# Mutating a nanobody against a MarR-family regulator

The target is a MarR-family DNA-binding transcriptional regulator from Actinomycetes, possibly just one domain of the protein.

Target sequence: MSSEREELVARLIDASRALSTETVMFHTAIAERQGLSAVETKAMDYLARFGPLTPKQLSERSGLAPASVTALIDRLERKGTVKRTPHPRDRRRLLVELNPEYARSIAPLWDHLIQQVRELCATYSDEQLALVADFTVEAARITHEAAARLTDR

Starting nanobody sequence: QVQLQESGGGLVQAGGSLKLSCTASGLTLSDYTVGWFRQIARKKREFVASITLIGGLINYLDSVKGRFIISRDDAKNTLYLQMNSLKPEDTAVYYCAATAGLYIQREEEQYAYWGQGTQVTVSS

The site on the target includes a helix end and loop (L47 to P52), strand residues E97 and L98, a loop carrying P88 and R89, and helical residues from P100 to R118. Numbering is sequential along each chain and follows no antibody scheme. All structures and outcomes here are computed predictions, and binding has not been measured.

Each mutant is compared with the reference, the best design so far.

## Q105M

Q: In the binder's CDR3, Q105 hydrogen-bonds to the backbone of target A48. What does methionine do here?

A: The mutant is expected to be a stronger binder and becomes the reference. M105 rests against target R49 and F50, and binder A100 and Y113 settle against target E97. Nonpolar contact seems to outweigh the lost hydrogen bond.

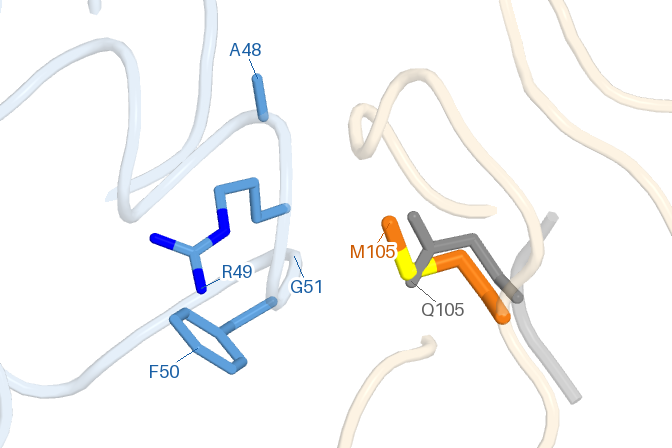
Q105M, with the old side chain gray, the new one orange, and target A48, R49, F50 and G51 blue. In every panel, a dashed line is a polar contact in that particular model; the text follows the consensus of the predictions, so the two can differ.

## I54F

Q: CDR2 residue I54 touches target A107 and W110. How does phenylalanine compare?

A: The modelled interaction gets weaker. F54 keeps both partners and adds target I106, so the contacts alone do not explain the result. The ring may be an awkward shape for this spot.

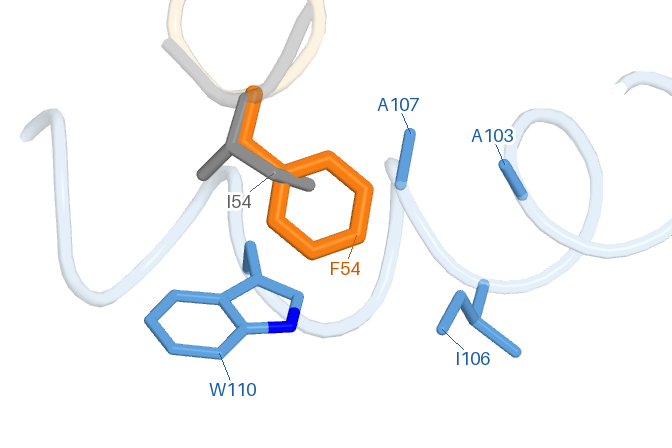
I54F beside target I106, A107 and W110.

## A100Y/Y103F

Q: In CDR3, A100 lies against target E97 and L98, and Y103 against target A48, R49 and W110. What follows from mutating both?

A: This pair is predicted to be very harmful. Y100 adds contact with target P52 and a hydrogen bond to E97, but F103 retains only W110, and binder L102 loses its backbone hydrogen bond with target A48. The loop may be displaced, and either mutation could be responsible.

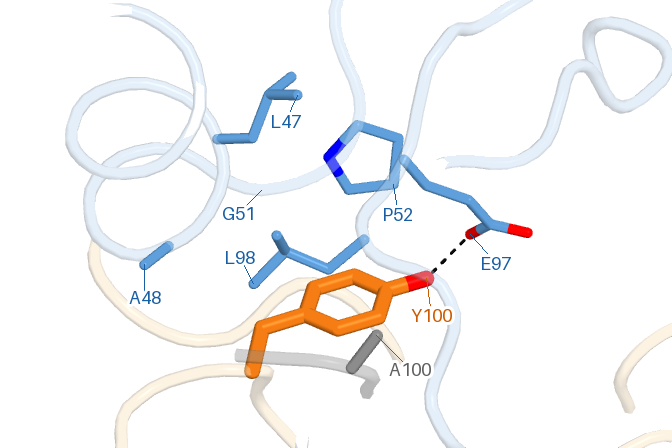
A100Y with target P52, E97 and L98.

## L102F/Y103S

Q: Besides that backbone bond, binder L102 contacts target A48 and L98, while its neighbour Y103 meets target A48, R49 and W110. What if the first grows and the second shrinks?

A: A weaker binder is expected. F102 reaches target A103 and I106 as well, but S103 only grazes A48 and R49 and leaves W110. Losing the tyrosine ring is a plausible cost, though this mutant cannot separate the two effects.

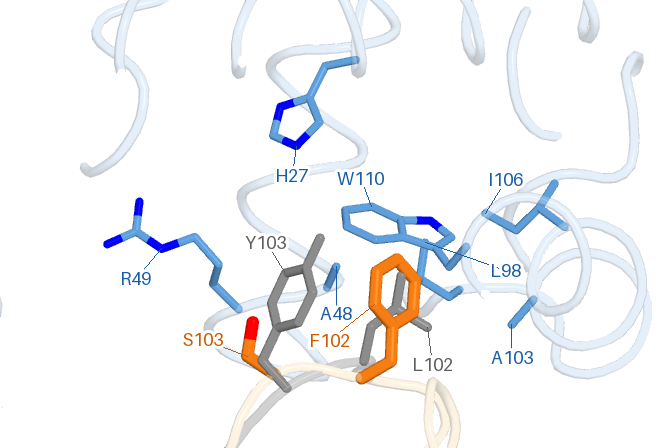
L102F/Y103S among target A48, R49, L98, A103, I106 and W110.

## L57F/I104E

Q: L57 in CDR2 just brushes target R118, and I104 in CDR3 has no lasting target contact. How do phenylalanine and glutamate fare?

A: Together they are expected to help, and both join Q105M in the reference. F57 lies against target I114 and R118, while E104 remains without a steady partner. The ring's added contact is a likely reason, but a contribution from E104 cannot be excluded.

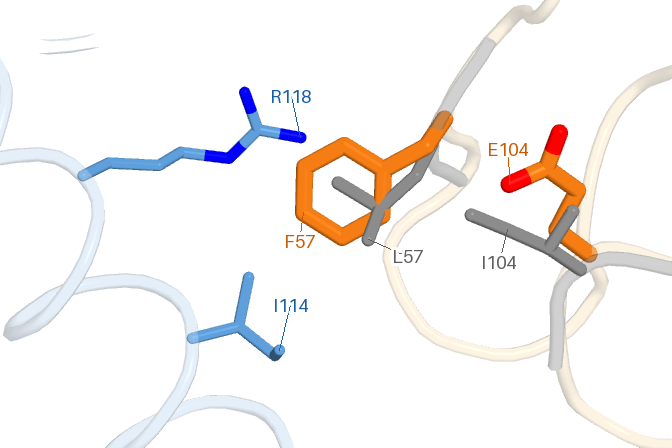
L57F/I104E, shown with target I114 and R118.

## I54L

Q: Binder I54 sits against target A107 and W110. Does its isomer, leucine, behave differently?

A: The swap is predicted to be harmless but no improvement, so I54 stays. L54 keeps both partners and adds target I114, while binder Y103 loses contact with W110. The gain and loss may cancel.

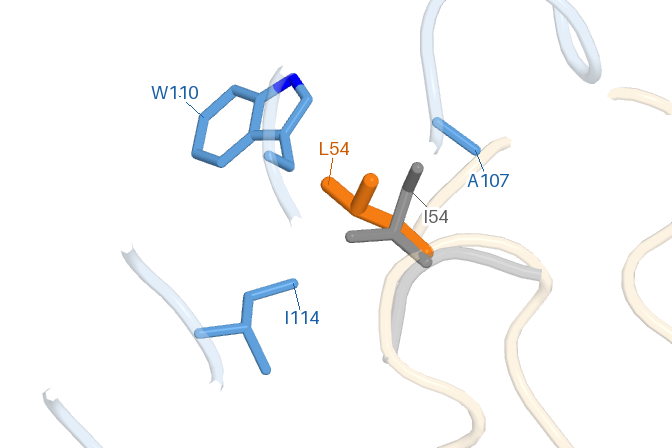
I54L next to target A107, W110 and I114.

## G101V/Y113F

Q: In CDR3, G101 skims target L47, A48 and G51, and Y113 leans on target E97 and hydrogen-bonds to it. What happens when both become more hydrophobic?

A: The modelled interaction gets much weaker. V101 presses against A48 and G51, F113 has no stable target contact, and the salt bridge from binder E108 to target R89 disappears. The missing hydroxyl, crowding where glycine was, or both could account for this.

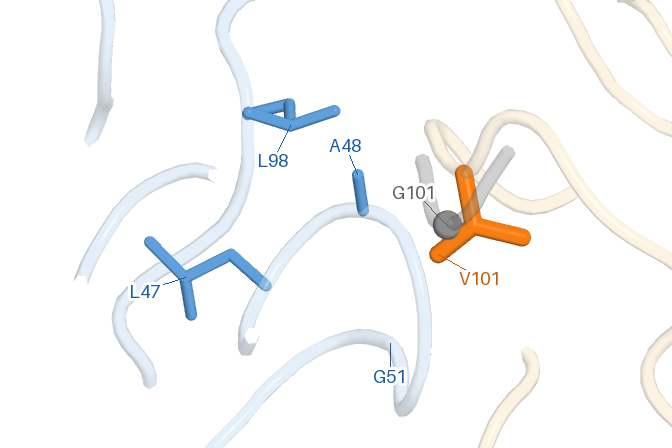
G101V near target L47, A48, G51 and L98.

## F57D

Q: Binder F57 covers target I114 and R118. What is the effect of aspartate?

A: It is expected to hurt badly. D57 forms a salt bridge with R118 but gives up the ring's contacts. Apparently the charge pair cannot replace nonpolar contact with isoleucine and the long arginine side chain.

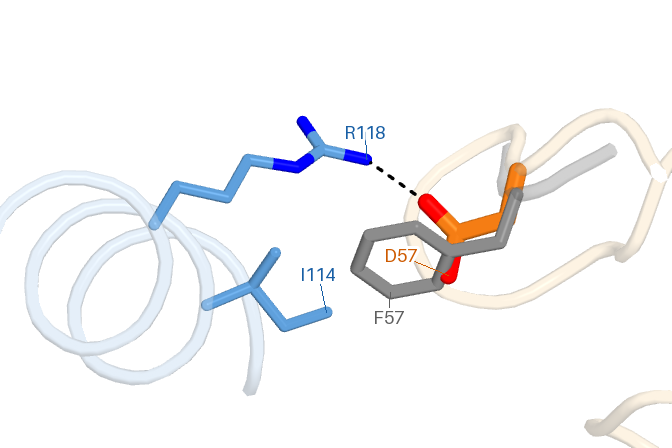
F57D facing target I114 and R118.

## Y103N

Q: Binder Y103 spans target A48, R49 and W110. How does asparagine do in its place?

A: This mutant is expected to be a weaker binder. N103 makes a backbone-to-backbone hydrogen bond with A48 but loses the tyrosine's packing, which suggests that a large ring is useful for bridging these residues.

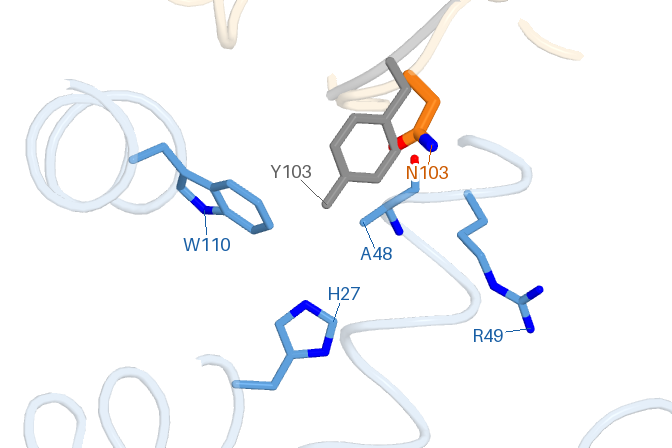
Y103N with target H27, A48, R49 and W110.

## M105S/A112E

Q: In CDR3, M105 now contacts target R49, F50 and G51, and A112 touches target P52. What do two polar replacements bring?

A: The combination is predicted to be very harmful. S105 has no lasting target contact, while E112 keeps P52 but puts its negative charge beside target E97. Lost packing and charge repulsion are both plausible causes.

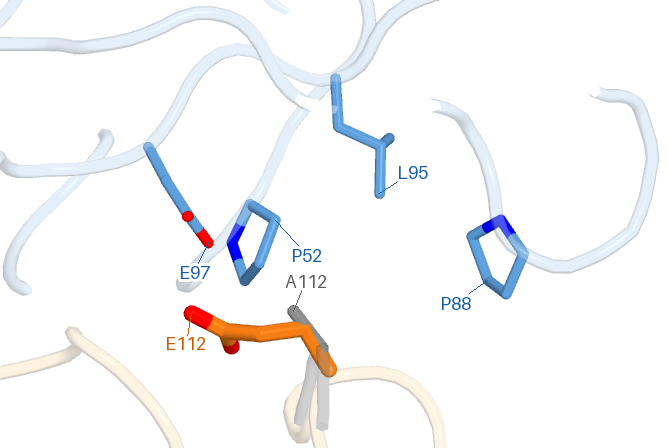
A112E among target P52, P88, L95 and E97.

## D31G/L53N

Q: D31 in CDR1 touches target P100 and forms a salt bridge with R104, while L53 in CDR2 meets target A103. What changes with glycine and asparagine?

A: The modelled interaction stays about the same, and the reference is kept. Both new residues make only glancing contact, and the salt bridge is gone. Those original contacts probably contribute little, unless the mutations offset each other.

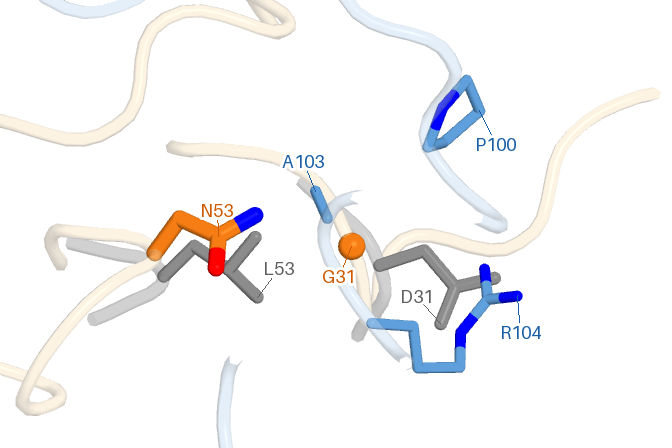
D31G/L53N beside target P100, A103 and R104.

## L102A

Q: The side chain of binder L102 lies against target A48 and L98. What does trimming it to alanine do?

A: The mutation is expected to hurt. A102 keeps its contact and backbone bond with A48 but no longer reaches L98, and binder I54 loses target A107. Leucine's reach appears to matter even with the backbone bond intact.

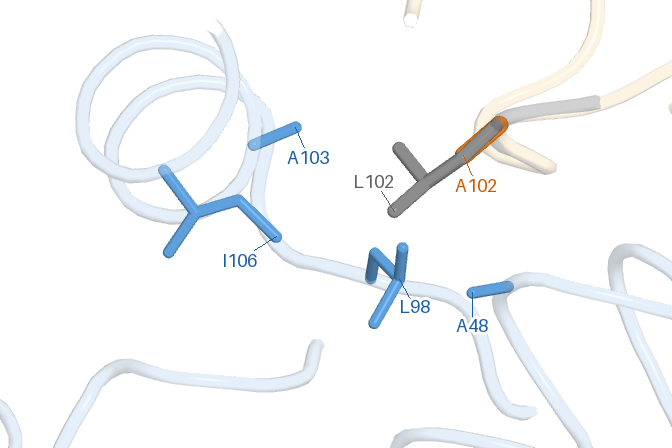
L102A with target A48, L98, A103 and I106.

## I54T

Q: Binder I54 contacts target A107 and W110. How does threonine, similarly branched but smaller and polar, compare?

A: Threonine is predicted to be harmful. T54 touches target I114 instead, and binder Y103 loses W110. Taken with the phenylalanine and leucine mutants, this suggests a preference for a medium-sized aliphatic side chain.

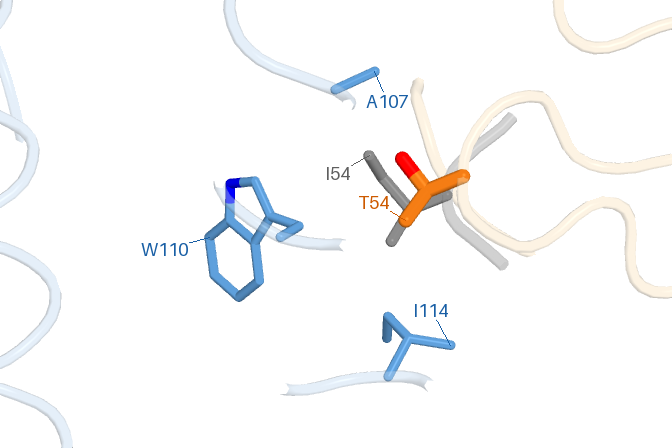
I54T near target A107, W110 and I114.

## M105S

Q: Binder M105 rests on target R49, F50 and G51. What does serine do when binder A112 is left alone?

A: A much weaker binder is expected. S105 again holds no steady contact, which points to methionine's packing as an important anchor. This mutation suffices for a large predicted loss, so the effect of A112E itself remains unknown.

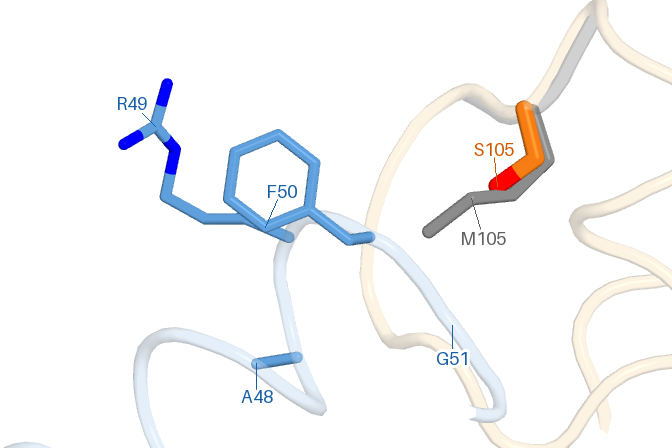
M105S alongside target A48, R49, F50 and G51.

## L53F

Q: In CDR2, L53 touches target A103. What comes of an aromatic ring here?

A: The modelled interaction gets stronger, and this mutant becomes the reference. F53 covers target A103 and A107, although binder D31 loses its packing against target R104. The small alanines probably leave room for a broad ring to lie on the helix.

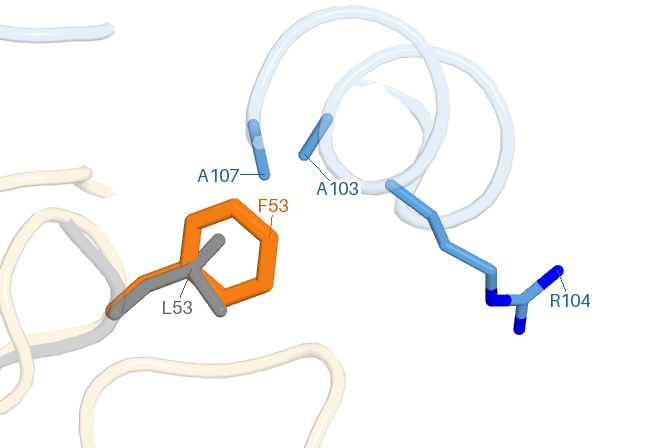
L53F with target A103, R104 and A107.

## L53F/L57F/I104E/Q105M

The best design overall carries these four mutations. It is expected to be a much stronger binder than the starting nanobody, and its interface is predicted with confidence.

Final sequence: QVQLQESGGGLVQAGGSLKLSCTASGLTLSDYTVGWFRQIARKKREFVASITFIGGFINYLDSVKGRFIISRDDAKNTLYLQMNSLKPEDTAVYYCAATAGLYEMREEEQYAYWGQGTQVTVSS

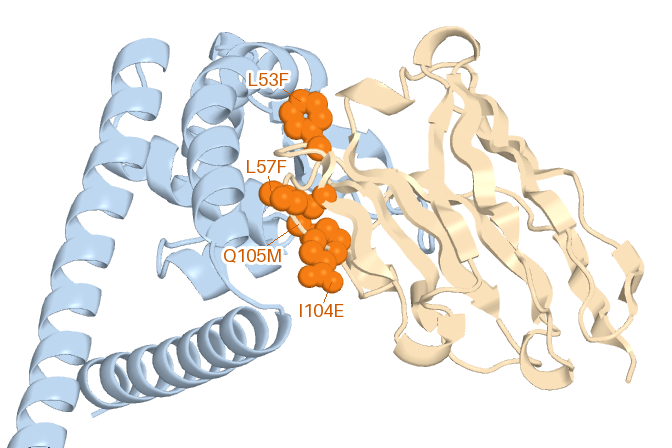
The final complex, with the target pale blue, the binder pale orange and the mutated side chains as orange spheres.

## What this target wants from a binder

The predictions favor hydrophobic contact from two binder loops. In CDR3, they favor methionine at 105 against target R49 to G51, leucine at 102 reaching target L98, and tyrosine at 103 bridging target A48, R49 and W110. The best model also keeps hydrogen bonds from the binder's L102 backbone to target A48 and from binder Y113 to target E97.

In CDR2, they favor phenylalanine at 53 over target A103 and A107, isoleucine or leucine at 54 beside target W110, and phenylalanine at 57 against target I114 and R118, although that last gain is seen only together with I104E. The salt bridge from binder D31 looks dispensable.

The predictions argue against small or polar replacements at binder positions 54, 57, 102, 103 and 105, even ones that offer a salt bridge or hydrogen bond, and against phenylalanine at 54. Extra bulk at 100 to 102, glutamate at 112, and removal of the hydroxyl at 103 or 113 deserve caution, though each appears only in an unfavorable double mutant.